The target is an amino acid-binding protein from Streptosporangiaceae.

Target sequence: MGLYAVTVIGRDGPGAVAEITRAVSGGGVVGDSSMSLLSGHLAMTLVVSAGQSGDLLSESLTRGIPGLAVTVTDLTPPPVISPAAAGTRDAAPSSSPASAEITDTDPTGISYALTLHGPSGSDALPATTGLLAEAGCAVTSMTTRVAGNLFVLVADVELPAQADVASLMRAMAAALDGYRIAFRPADPAVM

Starting minibinder: GKEDLEEKFEEVMDEFMEAFRANDDNYIDKVKEKIEELAEEIKEDDDLDDDIEEAIDKLLDFVKSGADNGIDLYIMLVQVYDKIFN

All structures and binding effects described here are computed predictions, not experimental findings.

The first design is D14E/M17Y/N23K/V78L. Provided these replacements are present, the binder's hold on the target is predicted to tighten greatly. On the binder's first helix, M17 rests on the target's V154, whereas Y17 spreads across T115, R180, A182 and R184 and hydrogen bonds to R180. A broad ring with a polar tip plausibly suits this mix of small residues and long arginines.

In the binder's next loop, K23 forms a salt bridge with the target's D156, where N23 has no stable partner. E14 keeps the bridge to the target's R184 but gives up the one to R180, and L78, on the fourth helix, meets the target's H117 and L150 as valine does. The credit can't be divided, and all four replacements enter the baseline, the design that the next one must beat.

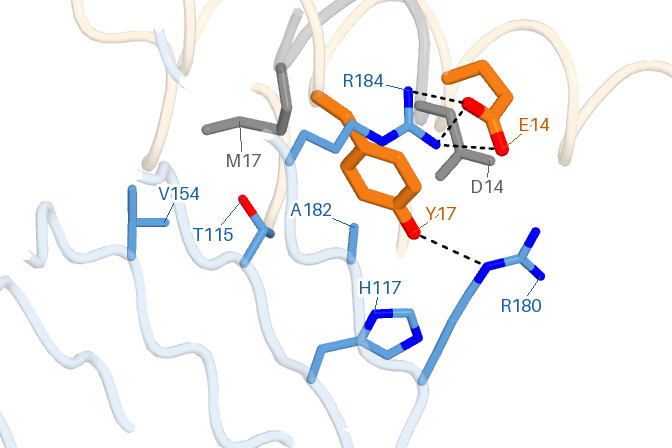
M17Y and D14E beside the target's T115, R180, A182 and R184, with old side chains in gray, new ones in orange and target residues in blue. Each close-up shows one of several predicted models, with close polar atoms joined by dashes; only those that persist from model to model count as bonds in the text.

Following M13L/E18Y/I71L/D72F, the target is expected to be bound far worse than by the baseline. In the baseline, the binder's M13 lies against the target's R180, E18 pairs with its R184, I71 covers its T143 and V154, and D72 grazes its R145. The variant has no reliable placement, so its contacts are unknown. Removing acids near arginines may be part of the cost. The baseline stays.

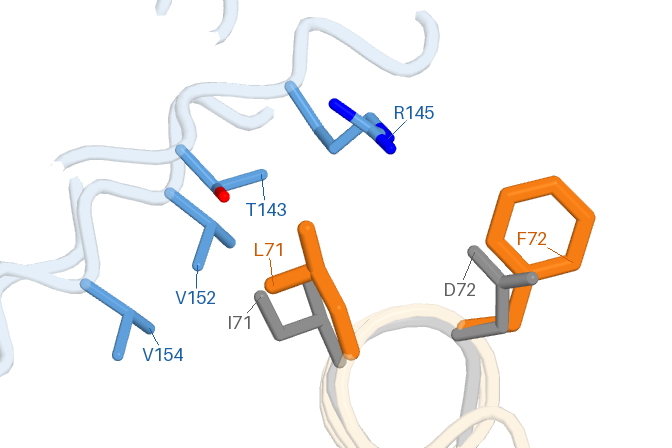
I71L and D72F, laid onto the earlier pose, near the target's T143, R145, V152 and V154.

With D68T in place, the binder is predicted to underperform the baseline. Neither side chain at this loop position keeps contact with the target. Elsewhere, the binder's Y17 stops leaning on the target's R184, and E18 loses its salt bridge to the same arginine. That suggests an indirect effect, though its route is unclear. D68 is kept.

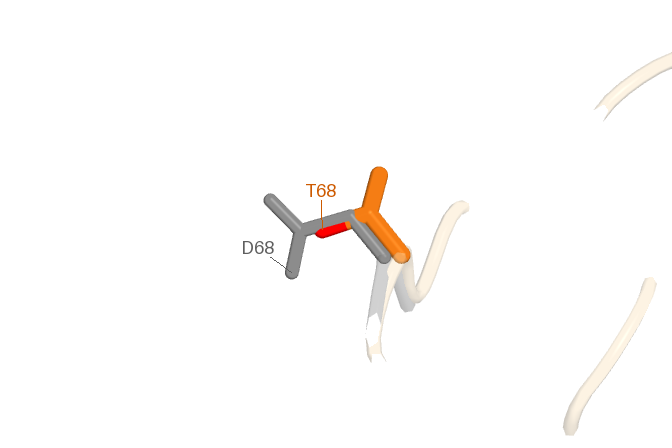
D68T in a binder loop, with no target residue close enough to draw.

Provided the binder carries Y17W/I75D, its modelled hold loosens sharply, and it can't be positioned on the target with confidence. The binder's Y17 fits among the target's T115, R180, A182 and R184, and tryptophan is larger and lacks the hydroxyl. On the fourth helix, I75 sits against the target's R145 and V152. Aspartate might look like a partner for that arginine, but it would also bring a charge next to a hydrophobic valine. Either replacement could be responsible, and neither is kept.

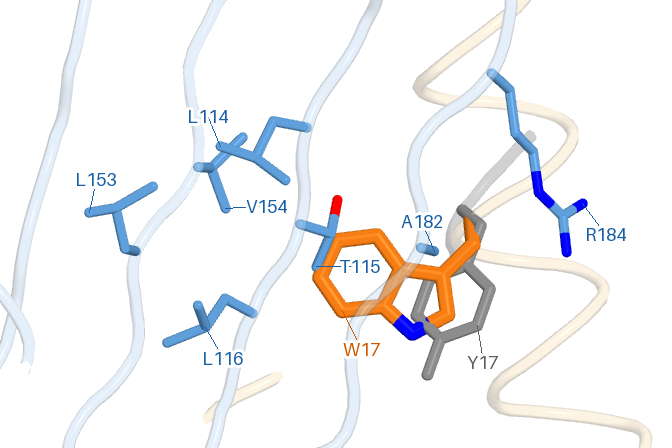
Y17W, laid onto the earlier pose, among target residues including T115, V154, A182 and R184.

Following A19I/D29Y/G70A/D82Q, the target is predicted to be bound better than by the baseline. The visible change is on the binder's fourth helix: D82 only brushes the target's N149, while Q82 settles against its L150. A longer, uncharged side chain is probably an easier neighbor for leucine. Binder positions 19, 29 and 70 make no lasting target contact before or after, but they may still contribute, since alanine, for instance, favors a helix more than glycine does. All four join the baseline.

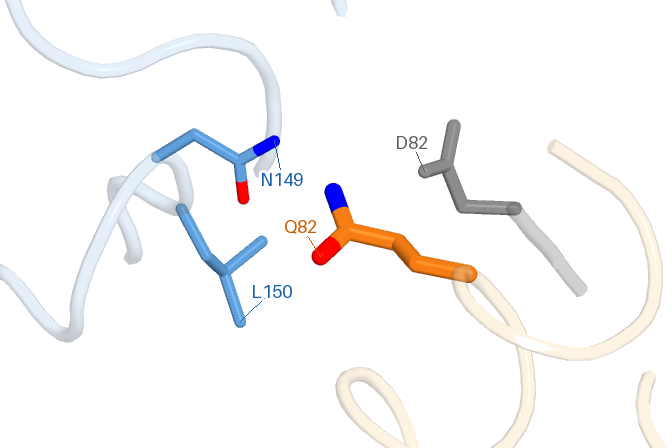
D82Q beside the target's N149 and L150.

With F20K/I71V/I75T/Q82R in place, the binder falls far short of the baseline in predicted binding. On the first helix, F20 covers the target's T115 and V154, while K20 keeps V154 and trades T115 for a salt bridge to D156. The binder's V71 retains isoleucine's partners, T75 keeps the target's V152 but loses R145, and R82 stays on the target's L150 and adds a hydrogen bond to N149. The binder's Y74 also shifts from the target's T115 to V154. The new polar contacts apparently don't repay the lost packing, though no single replacement can be blamed. The set is dropped.

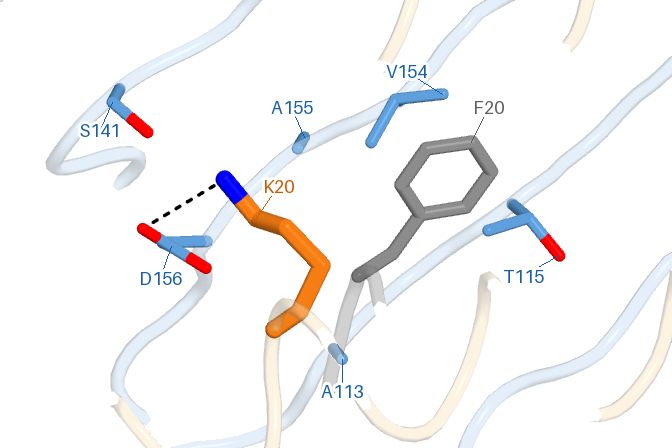
F20K near the target's T115, V154 and D156.

D68T now returns on the updated baseline, and with it the binder's hold is expected to stay about the same. Again, neither aspartate nor threonine engages the target from this loop, but this time no contacts are lost elsewhere. The earlier penalty may have depended on the surrounding sequence. The baseline keeps D68.

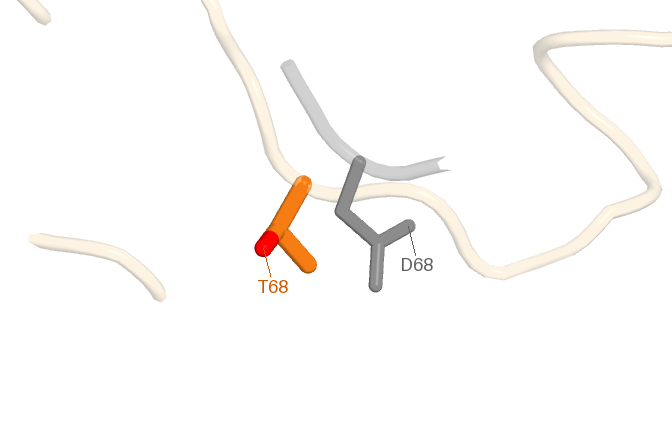
D68T on the updated binder, with no target residue within drawing range.

Following M76L, the target is bound better than by the baseline, according to the prediction. Position 76 lies on the binder's fourth helix, but neither methionine nor leucine has a steady partner on the target, so the contacts don't explain the gain. L76 is carried forward.

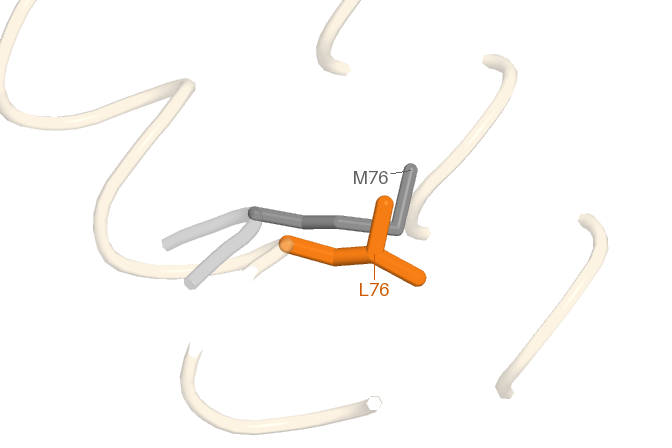
M76L on the binder's fourth helix, with no target residue near enough to show.

With L76D in place, the binder roughly matches the baseline in predicted binding. Aspartate makes no lasting target contact either, although the binder's nearby Y74 comes away from the target's T115. That a charged residue does about as well argues against hydrophobicity as the reason for leucine's gain. L76 stays.

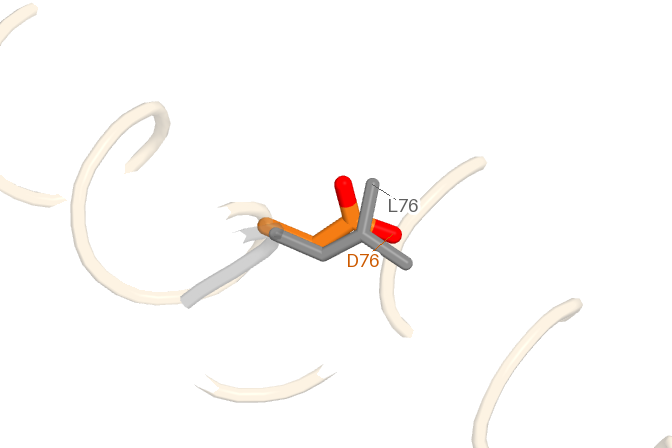
L76D on the fourth helix, with no target residue close enough to draw.

Provided R21P is present, the binder's computed hold loosens dramatically. R21, on the first helix, lies along the target's A113, P185, A186 and P188 and hydrogen bonds to the backbone of A186. Proline keeps only the contact with A113. It has neither arginine's reach nor a hydrogen bond donor, and it can distort a helix, all of which may contribute. The baseline retains R21.

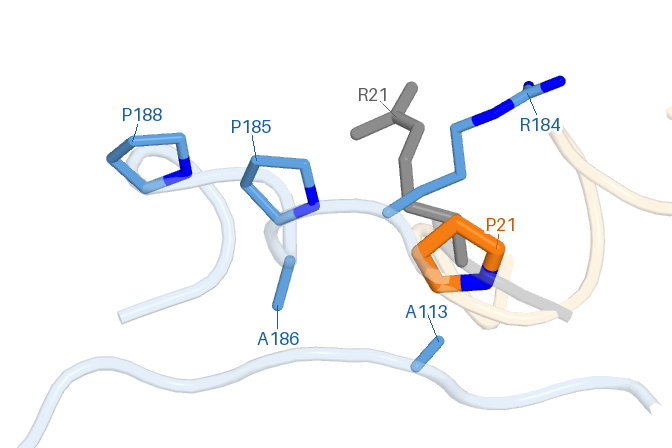
R21P beside the target's A113, P185, A186 and P188.

Following I75V, the target is expected to be bound better than by the baseline. Valine is one carbon smaller yet still meets the target's R145 and V152. Farther along the fourth helix, the binder's Q79 now touches the target's A147, and Q82 rests against its N149 and hydrogen bonds to that residue's backbone. Trimming the side chain while keeping it hydrophobic may let the helix sit more snugly. V75 enters the baseline.

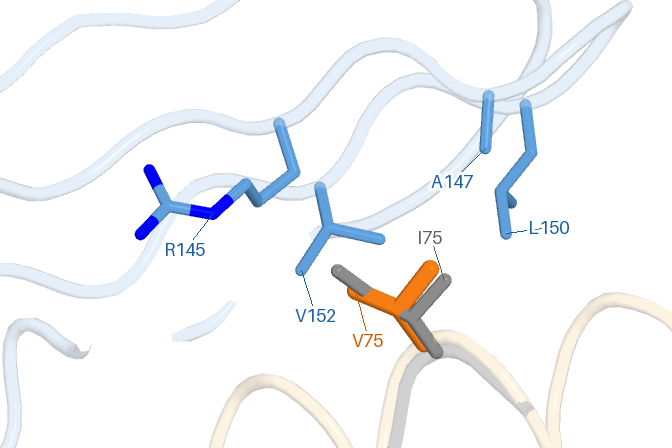
I75V among the target's R145, A147, L150 and V152.

With R21Q in place, the binder is predicted to underperform the baseline. Glutamine touches the target's R184 and hydrogen bonds to the backbone of P185, but gives up arginine's packing along A113, P185, A186 and P188. The binder's Q82 also loses its packing against the target's N149. Taken with the proline result, this suggests that arginine's long contact surface matters and that a backbone hydrogen bond alone can't stand in for it. R21 stays.

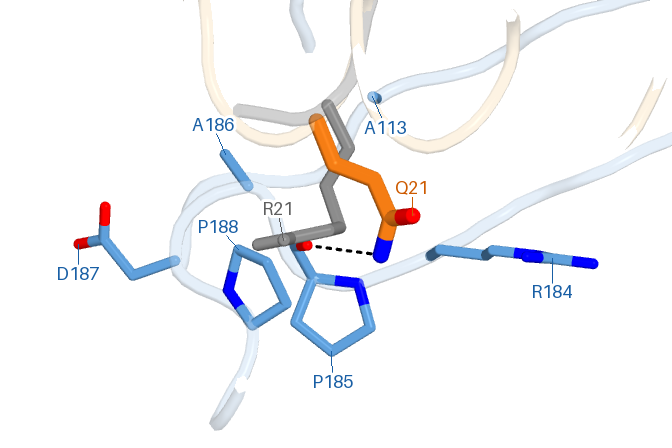
R21Q near the target's A113 and its stretch from R184 to P188.

Provided D25L/Y74F is present, the binder's hold is predicted to tighten. On the fourth helix, Y74 lies on the target's T115 and V152 and hydrogen bonds to H117. F74, lacking the hydroxyl, packs against all three, and the binder's Y17 now touches H117 and takes over the hydrogen bond. The two rings may share the histidine better this way. The binder's E6 also gains a salt bridge to the target's R180, while Q79 leaves the target's A147. Position 25, on the binder's second helix, has no steady target contact in either form, but a contribution can't be excluded. Both replacements are kept.

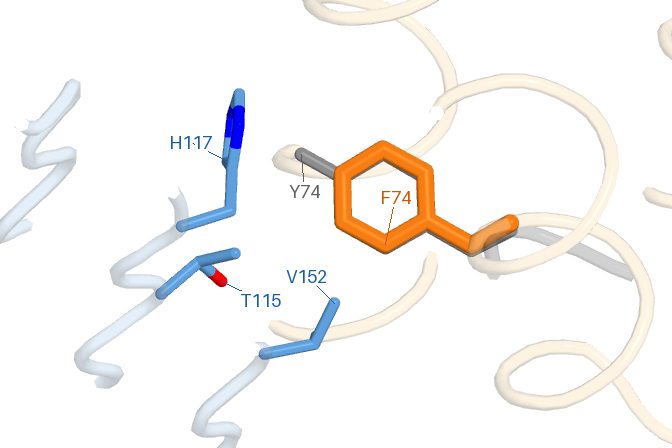
Y74F beside the target's T115, H117 and V152.

Following Y17Q/E18W/F20M/V75L, modelled binding is far worse than the baseline's, and no dependable arrangement of the complex emerges. The design removes the binder's Y17 ring from the target's T115, H117, A182 and R184, and the F20 ring from its T115 and V154. It also enlarges V75, which faces the target's R145 and V152, and puts tryptophan where E18 only skims the target's R184. Losing both rings is a plausible cause, though it isn't isolated here. The baseline is unchanged.

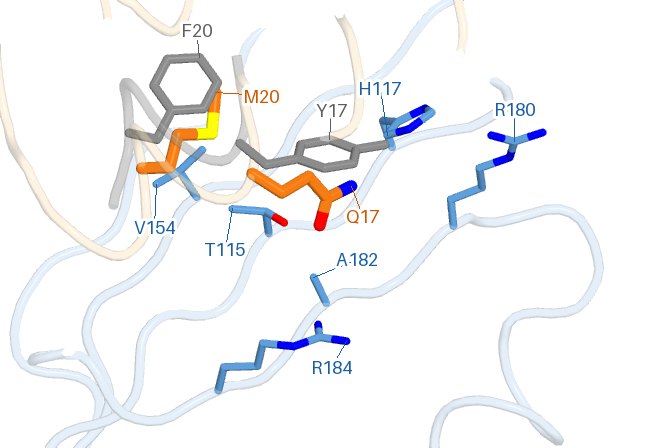
Y17Q and F20M with the target's T115, H117, V154, A182 and R184.

With E14D/F74Y/Y81R/Q82N in place, the binder is expected to underperform the baseline. Two binder side chains get shorter: D14 only grazes the target's R180 and R184, losing the salt bridge to R184, and N82 hardly reaches the target's L150 and lets go of N149. Y74 keeps the target's T115 and V152 but not H117, which also loses its hydrogen bond to the binder's Y17. On the fourth helix, Y81 hydrogen bonds to the target's R180, whereas R81 puts a like charge beside it. Each change could hurt, and none is adopted.

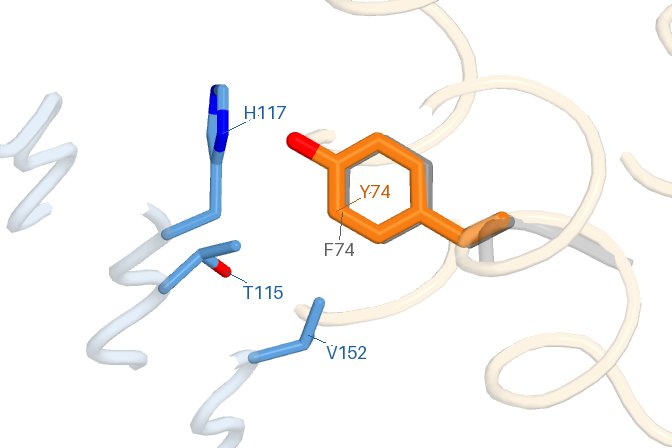
F74Y near the target's T115, H117 and V152, with the old binder laid onto the new pose.

Provided the binder carries F20L/I71Y/L78S/Q82L, its predicted hold loosens severely. Its placement is too uncertain to read new contacts, so the old ones are the only guide. The binder's F20 and I71 share the target's V154, and the design shrinks one while enlarging the other. Serine removes most of the hydrophobic surface that L78 offers the target's H117 and L150, and a leucine side chain can't make Q82's hydrogen bond to the target's N149. Several losses may add up, and the baseline stands.

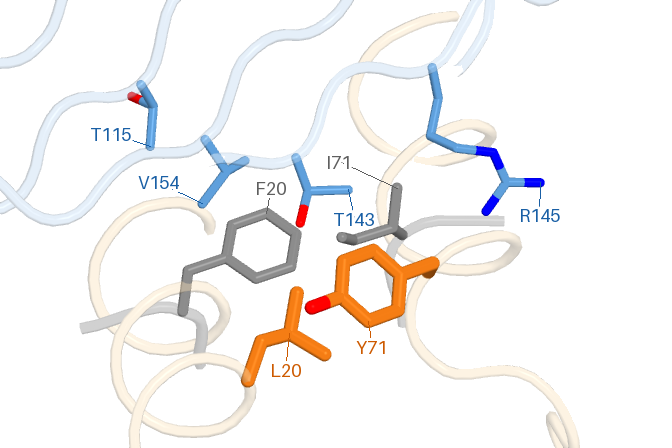
I71Y and F20L near the target's T115, T143, R145 and V154.

Following E10D, the target is predicted to be bound about as well as by the baseline. On the first helix, E10 both lies against the target's R180 and forms a salt bridge with it. The shorter aspartate keeps only the bridge, which suggests that charge matters more than length here. E10 is retained.

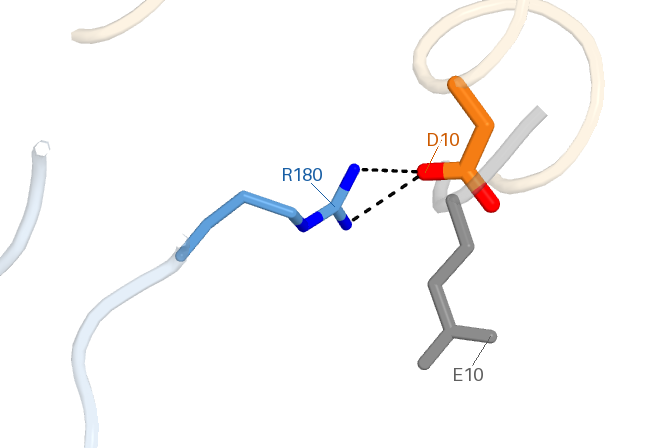
E10D beside the target's R180.

The best design overall is the baseline reached with D25L/Y74F. It carries D14E/M17Y/A19I/N23K/D25L/D29Y/G70A/Y74F/I75V/M76L/V78L/D82Q, has a confidently modelled interface, and is predicted to bind far better than the starting minibinder.

Final sequence: GKEDLEEKFEEVMEEFYEIFRAKDLNYIYKVKEKIEELAEEIKEDDDLDDDIEEAIDKLLDFVKSGADNAIDLFVLLLQVYQKIFN

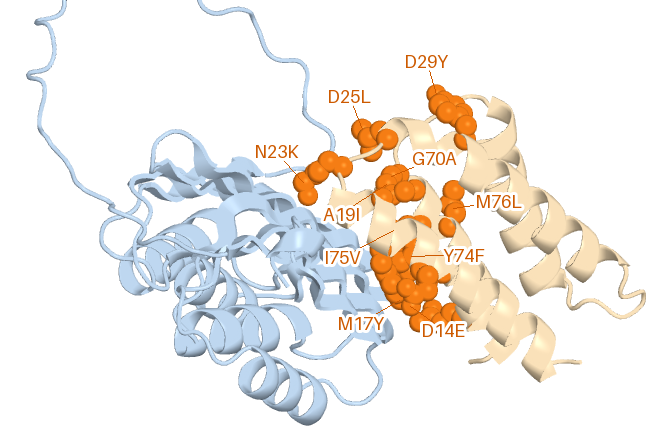
The final complex, with the target in pale blue, the binder in pale orange and side chains that differ from the start as orange spheres.

The predictions favor a binder whose first and fourth helices cover the target's strands with aromatic and hydrophobic side chains. At the center, the binder's Y17, F20 and F74 gather around the target's T115, with Y17 hydrogen bonding to the target's H117. Alongside them, the binder's I71, V75 and L78 cover a surface that includes the target's T143, L150, V152 and V154. Size matters at binder position 75, where valine does better than isoleucine.

Around that center, the favored design matches the target's charges and exposed backbone. Acids at binder positions 6, 10 and 14 meet the target's R180 and R184, with either aspartate or glutamate serving at 10. The binder's K23 pairs with the target's D156, Y81 hydrogen bonds to its R180, and R21 and Q82 reach its backbone at A186 and N149, respectively.

The clearest thing to avoid is replacing the binder's R21, since both proline and glutamine weaken predicted binding on their own. Designs with several replacements add more tentative warnings: avoid removing the rings at binder positions 17 and 20, putting polar side chains at 75 or 78, shortening 14 or 82, or placing a positive charge beside the target's R180.